The target is an arylsulfatase regulator from Pseudomonadota.

Target sequence: MKISSKKRKLAKIIDKGVKQYPNNEHGDIQLLQASYDYMDTFKQLMDSCDQEELNFLCNEHPGLYRFAQMLENMAQGIQSGAISVPKDH

Starting binder: MSERIKELLEAFEELVEFLEEDLKKLGYKREELIKIISYIFIFIFEKLEENKDGEKIEFDYSDIEDEFENDELKELFFKYFEKFIEMLKK

Co-folded model of the target and the binder:
Amino acid sequence: MKISSKKRKLAKIIDKGVKQYPNNEHGDIQLLQASYDYMDTFKQLMDSCDQEELNFLCNEHPGLYRFAQMLENMAQGIQSGAISVPKDH
Amino acid sequence: MSERIKELLEAFEELVEFLEEDLKKLGYKREELIKIISYIFIFIFEKLEENKDGEKIEFDYSDIEDEFENDELKELFFKYFEKFIEMLKK
Repeated sequence: MKISSKKRKLAKIIDKGVKQYPNNEHGDIQLLQASYDYMDTFKQLMDSCDQEELNFLCNEHPGLYRFAQMLENMAQGIQSGAISVPKDH
Repeated sequence: MSERIKELLEAFEELVEFLEEDLKKLGYKREELIKIISYIFIFIFEKLEENKDGEKIEFDYSDIEDEFENDELKELFFKYFEKFIEMLKK
């Protein structure tokens, strides 16, 4: 599958960054604390890739998959209505 | 791994734009921007991890009262947490 060098470089940046953090609850929290640093790079990747390219890059880069899945879970939890905001905080 | 992530990224960009503007007007720096955003994400993540049965969870603001000694920053957290949730629910 042909994927541009720029897209592969963006995926590597996220993969290397995420792999610094253990794949456990403590490491997930540390990654979330650092997540702001990777959001722009991830957005560039999402804006430039189609779904087939994203699937391929996630298969090549487990850290990218982990970051993407974390954001997907957050969005799914919010959109499903699992989290509500108190009206009278 | 698709439209939900794109919607989150759009909400995130709007959140950062408006929060950064508010913090700048009040004299705060990038450190406080990153702190507020980080706590928003961490708190959502922890609440979702606590409720794996899919039951509805109401955000309890007492959980973060000690994380912000400044009432001004605490109010910004509440404002933007609420905004982030609302943007993604629709």

All structures and effects on binding described here were predicted by computation, and none was measured.

Trial 1 combined L26D, I37F, L48I and D53E, and the modelled interaction got weaker. Binder L48 had rested against target M74, G77 and I83, but isoleucine, which branches closer to the backbone, no longer reached I83. F37 kept the contact with target Y36, and positions 26 and 53 stayed off the interface. The poorer fit at 48 may explain the loss, and the starting design remained the parent.

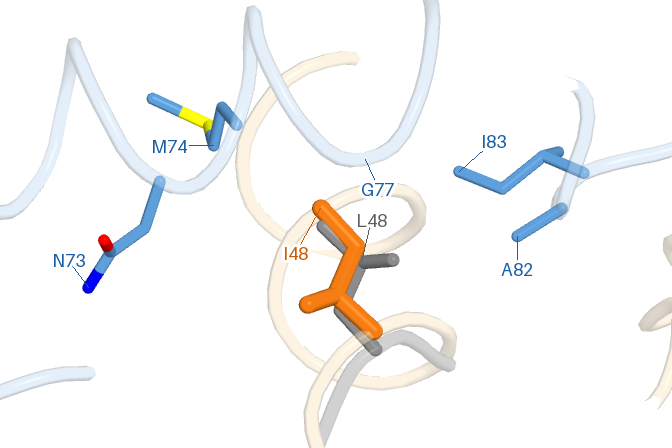
L48I is shown near target M74, G77 and I83, with the old side chain gray, the new one orange and target residues blue. Dashes in these pictures mark polar contacts in a single prediction; some don't hold up in repeat predictions, and the text doesn't count them.

Trial 2 introduced M1Q, F12V, F41Y and I44R, a set expected to reduce affinity sharply. No reliable bound arrangement emerged, and the set was dropped. In the parent, binder F12, F41 and I44 covered a largely nonpolar surface including target M39, M74, I78 and I83. Shrinking the first, adding a hydroxyl to the second or charging the third could each have disrupted that packing.

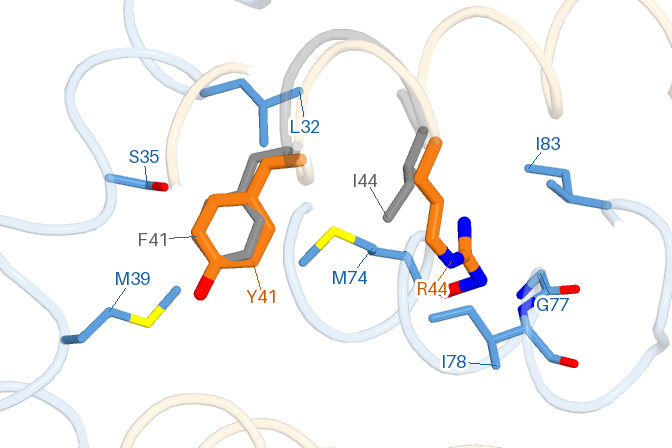
I44R and F41Y are shown with target L32, M39, M74, I78 and I83.

In trial 3, I34K and I44V left predicted affinity about the same and were not kept. Valine preserved the contacts with target M74, I78 and I83, suggesting that a smaller nonpolar side chain suffices there. Binder K34 still lay against target Y36 and added a salt bridge to D37, without a net benefit.

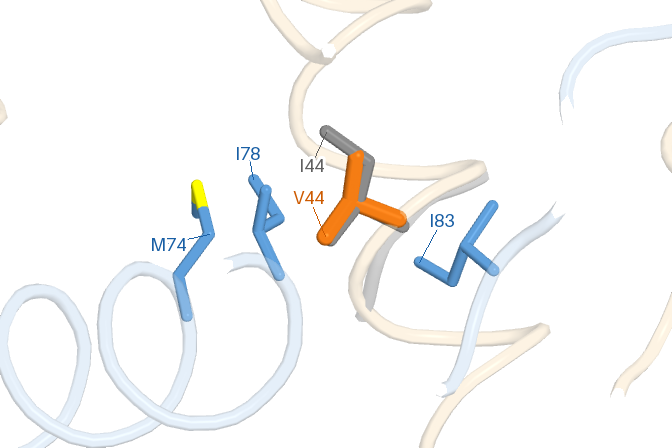
I44V is shown beside target M74, I78 and I83.

The mutations of trial 4, I42A and E46R, were predicted to destabilize the complex. Alanine retained target Q33 but lost L32, while arginine only grazed target I29, where glutamate had made firm contact. Both thinned the second helix's coverage of this patch, a plausible reason for the decline, and the parent stood.

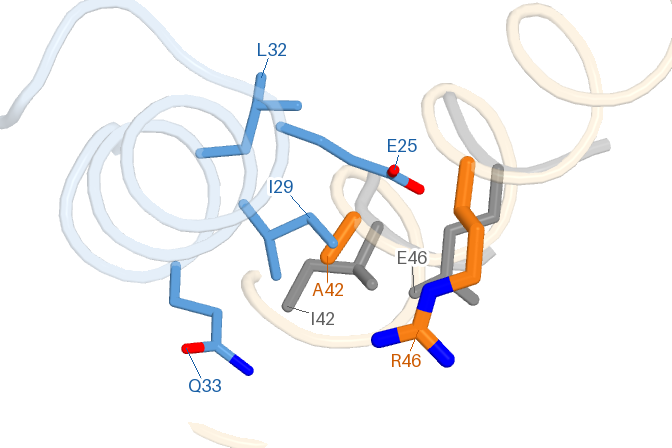
I42A and E46R are shown with target E25, I29, L32 and Q33.

Trial 5 tested E7F, F12P, F41N and L88V, which were expected to hurt badly and were discarded. The complex could not be modelled with confidence, so any explanation rests on the parent's contacts. Phenylalanine cannot reproduce binder E7's hydrogen bond to target Q79, proline tends to break a helix, and asparagine is a poor replacement for a ring lying against target M39 and M74.

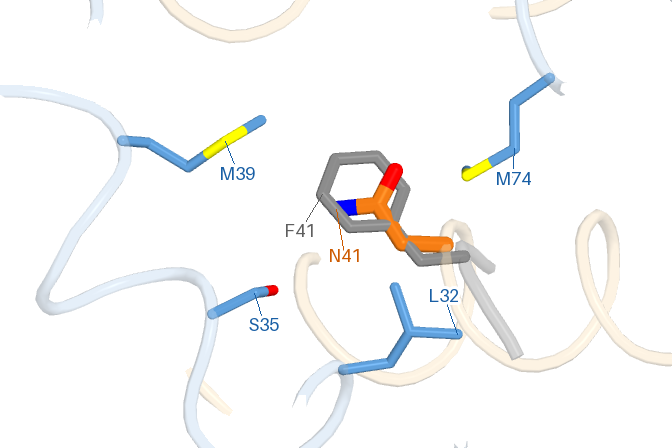
F41N is shown among target L32, S35, M39 and M74.

With F45I and E82D in trial 6, the modelled interaction was essentially unchanged, as was the choice of parent. Binder position 45 kept target L32 and traded D28 for M74, while D82 met target V85 as glutamate had. An aliphatic side chain could apparently stand in for the ring at 45.

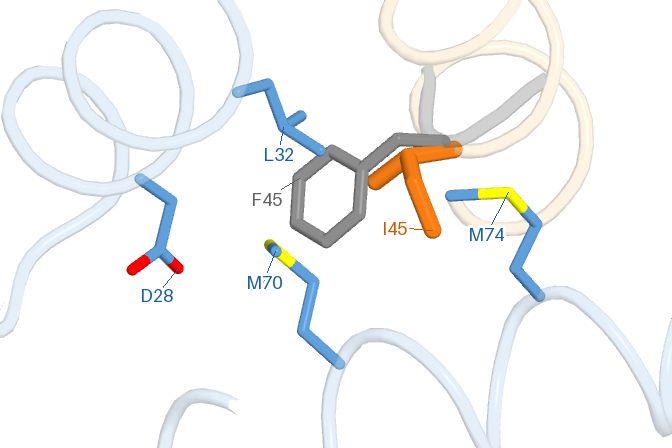
F45I is shown with target D28, L32, M70 and M74.

Trial 7 paired F45L with F84I, and the pair was expected to reduce affinity. Leucine made the same exchange of target D28 for M74 as isoleucine had, but binder position 84 lost its hold on target I78. That similarity at 45 makes the missing ring at 84 the likelier cause. Neither mutation was retained.

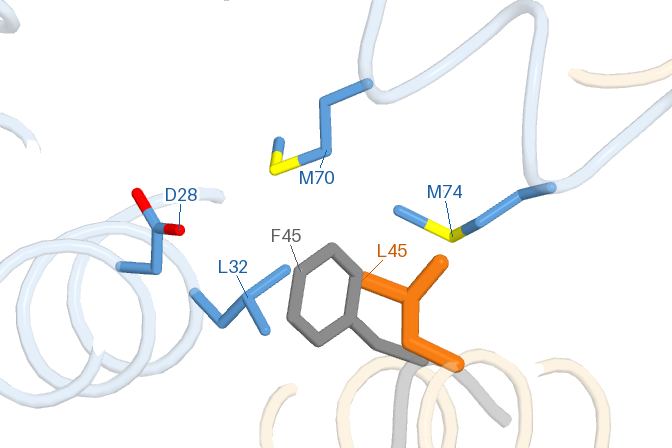
F45L is shown with target D28, L32, M70 and M74.

V16T and K56D, in trial 8, were expected neither to help nor to hurt, and the parent stayed. Threonine loosened the contact with target Y36, although binder R30 now reached that ring. Aspartate gave up only a glancing approach to target G81 and A82, so little seems to have been at stake.

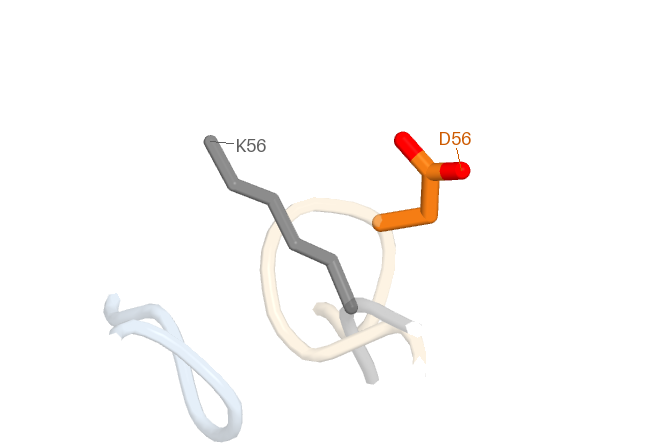
K56D is shown with the old binder laid onto the new pose and no target residue close enough to draw.

Trial 9 brought F45Y and F59V, which together were expected to enhance affinity. Tyrosine kept target D28 and L32, extended to E25 and I29, and hydrogen-bonded to D28. A ring tipped with a hydroxyl plausibly suits this place, where nonpolar side chains meet acidic ones. Binder V59 lost target P86 but preserved the backbone pairing with S84. The contacts point to Y45, though it was not tested alone, and this design became the parent.

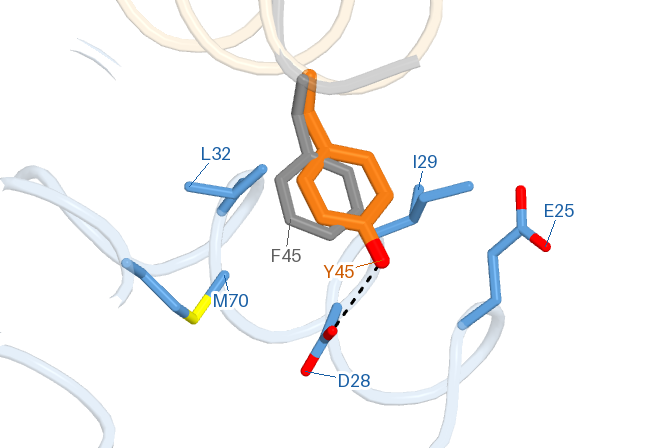
F45Y is shown with target E25, D28, I29, L32 and M70.

In trial 10, F12Y, S38N, F41L and E82K were predicted to stabilize the complex. Serine at binder position 38 had hydrogen-bonded to the backbone of target Q33. The longer asparagine, whose amide both donates and accepts, kept that bond and added others to S35 and the Y36 backbone. L41 traded target M39 for L32 while holding M74, Y12 kept M39 but left Y36, and K82 stayed on V85. The richer polar network may account for the gain, and all four mutations passed into the new parent.

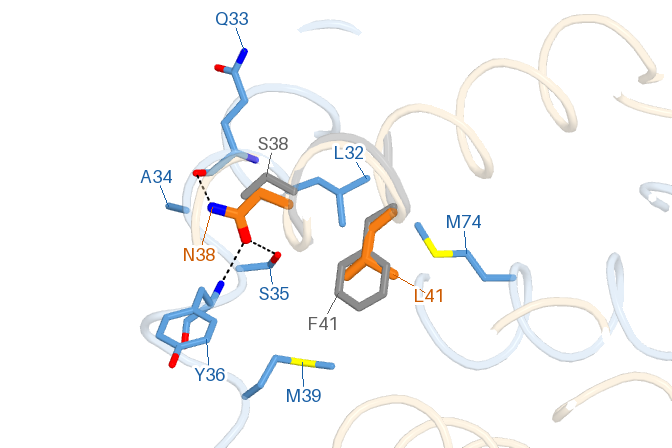
S38N and F41L are shown with target L32, Q33, S35, Y36, M39 and M74.

Trial 11 applied Y45W, E46D, K47R and E49N, with no appreciable change in predicted affinity. Tryptophan covered target D28, L32, M70 and M74 but lost E25, I29 and the hydrogen bond to D28. Binder D46 drew back from target I29, and R47 maintained the contact with I83. N49 removed a negative charge near target E25, perhaps offsetting the losses. The set was not adopted.

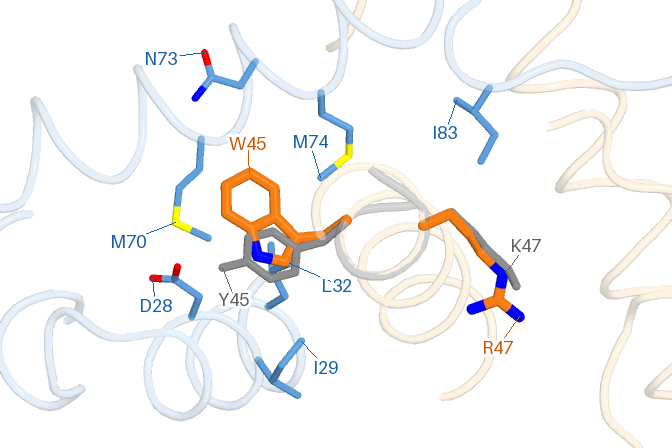
Y45W and K47R are shown with target D28, L32, M70, M74 and I83.

The modelled interaction weakened with D60Y and F81W in trial 12, so the parent was kept. Tryptophan met target I83 and V85 just as phenylalanine had, and Y60 lost a faint contact with target P86. Nearby, binder E58 came away from V85 and P86. The added bulk may have disturbed the loop, but the contacts give no clear explanation.

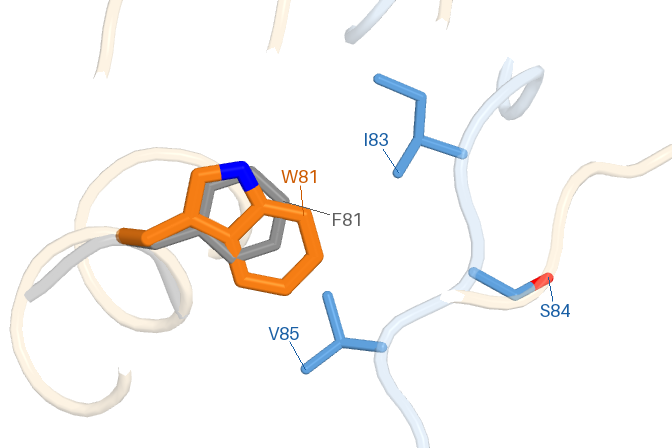
F81W is shown beside target I83, S84 and V85.

Trial 13 made the mutations M1K and K56Q, predicted to destabilize the complex severely. Binder M1 had lain against target E72, whereas lysine merely brushed Q69 despite the opposite charge on E72. Binder R4 lost target A75, Q76 and its hydrogen bond to Q79, and new contacts with target N55 and Y65 suggest that the first helix had shifted. Q56 remained peripheral, making M1K the stronger suspect. Both were rejected.

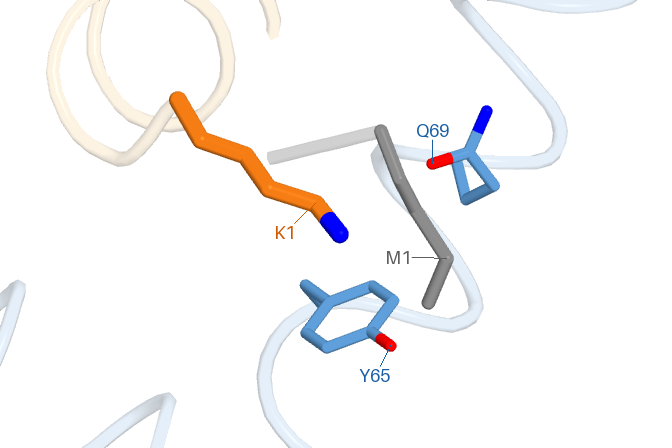
M1K is shown near target Y65 and Q69, with the old binder laid onto the new pose.

L8T, E13A, L88I and K89R made up trial 14 and were expected to hurt. The small, polar threonine lost target L71 and scarcely reached A75, and alanine gave up the salt bridge to target K43. At the binder's other end, I88 added target A75 and Q79, and R89 hydrogen-bonded to the I83 backbone. Those gains apparently could not repay the first helix's losses, and the parent was unchanged.

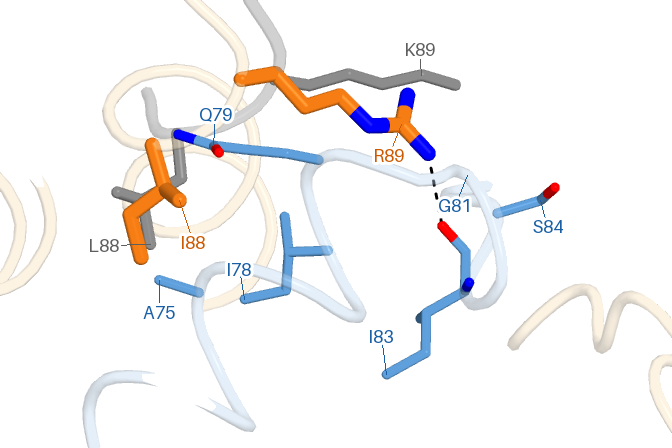
L88I and K89R are shown with target A75, I78, Q79 and I83.

Trial 15 tried R30N, N38L, N51A and K82S, which were expected to lower affinity and were left behind. Leucine still touched target Q33, but its side chain could form none of asparagine's hydrogen bonds. Binder N30 also lost arginine's hydrogen bond to target Y36. Little changed at 51 and 82, so the loss of polar contacts around Y36 is the probable cause.

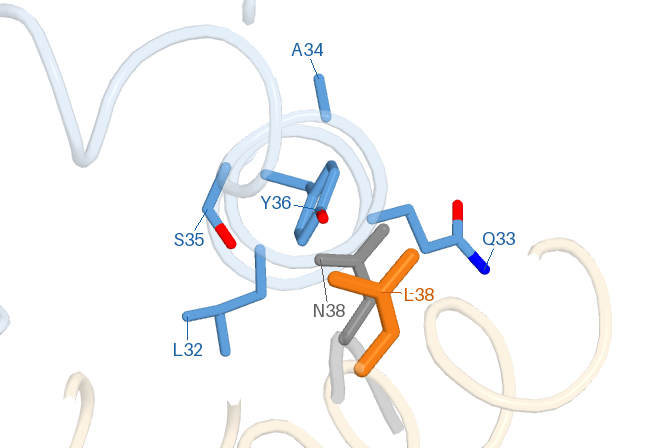
N38L is shown with target Q33, S35 and Y36.

In trial 16, N38S, Y45F, K56E and Y61E gave a weaker modelled interaction and were not carried forward. Serine bonded only to the target Q33 backbone, and phenylalanine lost the hydrogen bond to target D28 along with M70 and M74. Binder E56 gained a hydrogen bond to target S84, while position 61 stayed clear of the target. The result supports N38 and Y45 without separating their contributions.

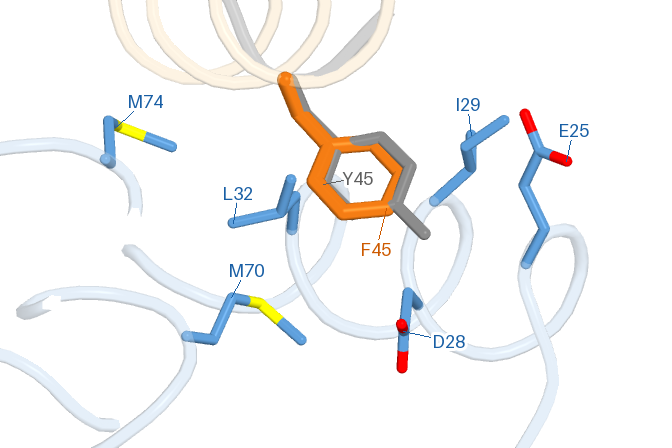
Y45F is shown with target E25, D28, I29, L32, M70 and M74.

The best design came from trial 10 and carried F12Y, S38N, F41L, F45Y, F59V and E82K. Its interface was confidently modelled, and its predicted binding was far stronger than that of the starting design.

Final binder: MSERIKELLEAYEELVEFLEEDLKKLGYKREELIKIINYILIFIYEKLEENKDGEKIEVDYSDIEDEFENDELKELFFKYFKKFIEMLKK

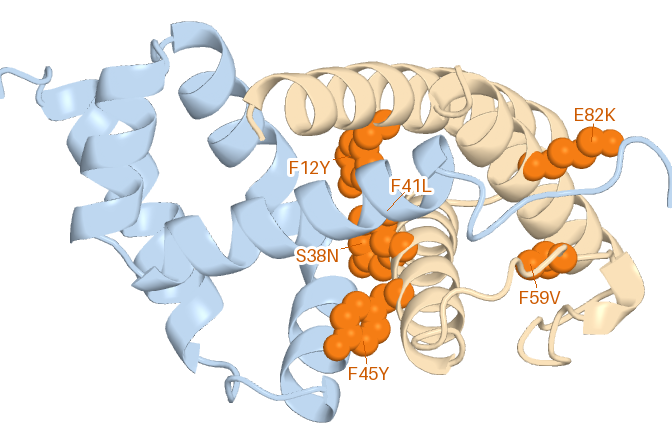
The final complex is shown with the target pale blue, the binder pale orange and the side chains that differ from the start as orange spheres.

The predictions favor a binder that covers the target's nonpolar surfaces and supplies hydrogen bonds at their edges. On the first helix, this means hydrophobic residues at 5, 8 and 9 against target F42, M46 and L71, an aromatic at 12 against M39, and R4 and E13 paired with target E72 and K43. On the second, they favor nonpolar residues at 41, 42, 44 and 48 against target L32, M74, I78 and I83. They also favor N38 and R30 around target Y36, and tyrosine at 45 beside D28, although tryptophan was tolerated in one combination. The final model pairs the backbone of binder 57 and 59 with target A82 and S84, and places F84, I85 and L88 over target I78.

The changes to avoid are lysine at binder position 1, shorter side chains at 8, 12, 13, 42 or 84, polar or charged ones at 41 and 44, and loss of the amide at 38. Each appeared only alongside other mutations, so these cautions remain inferences from the predictions.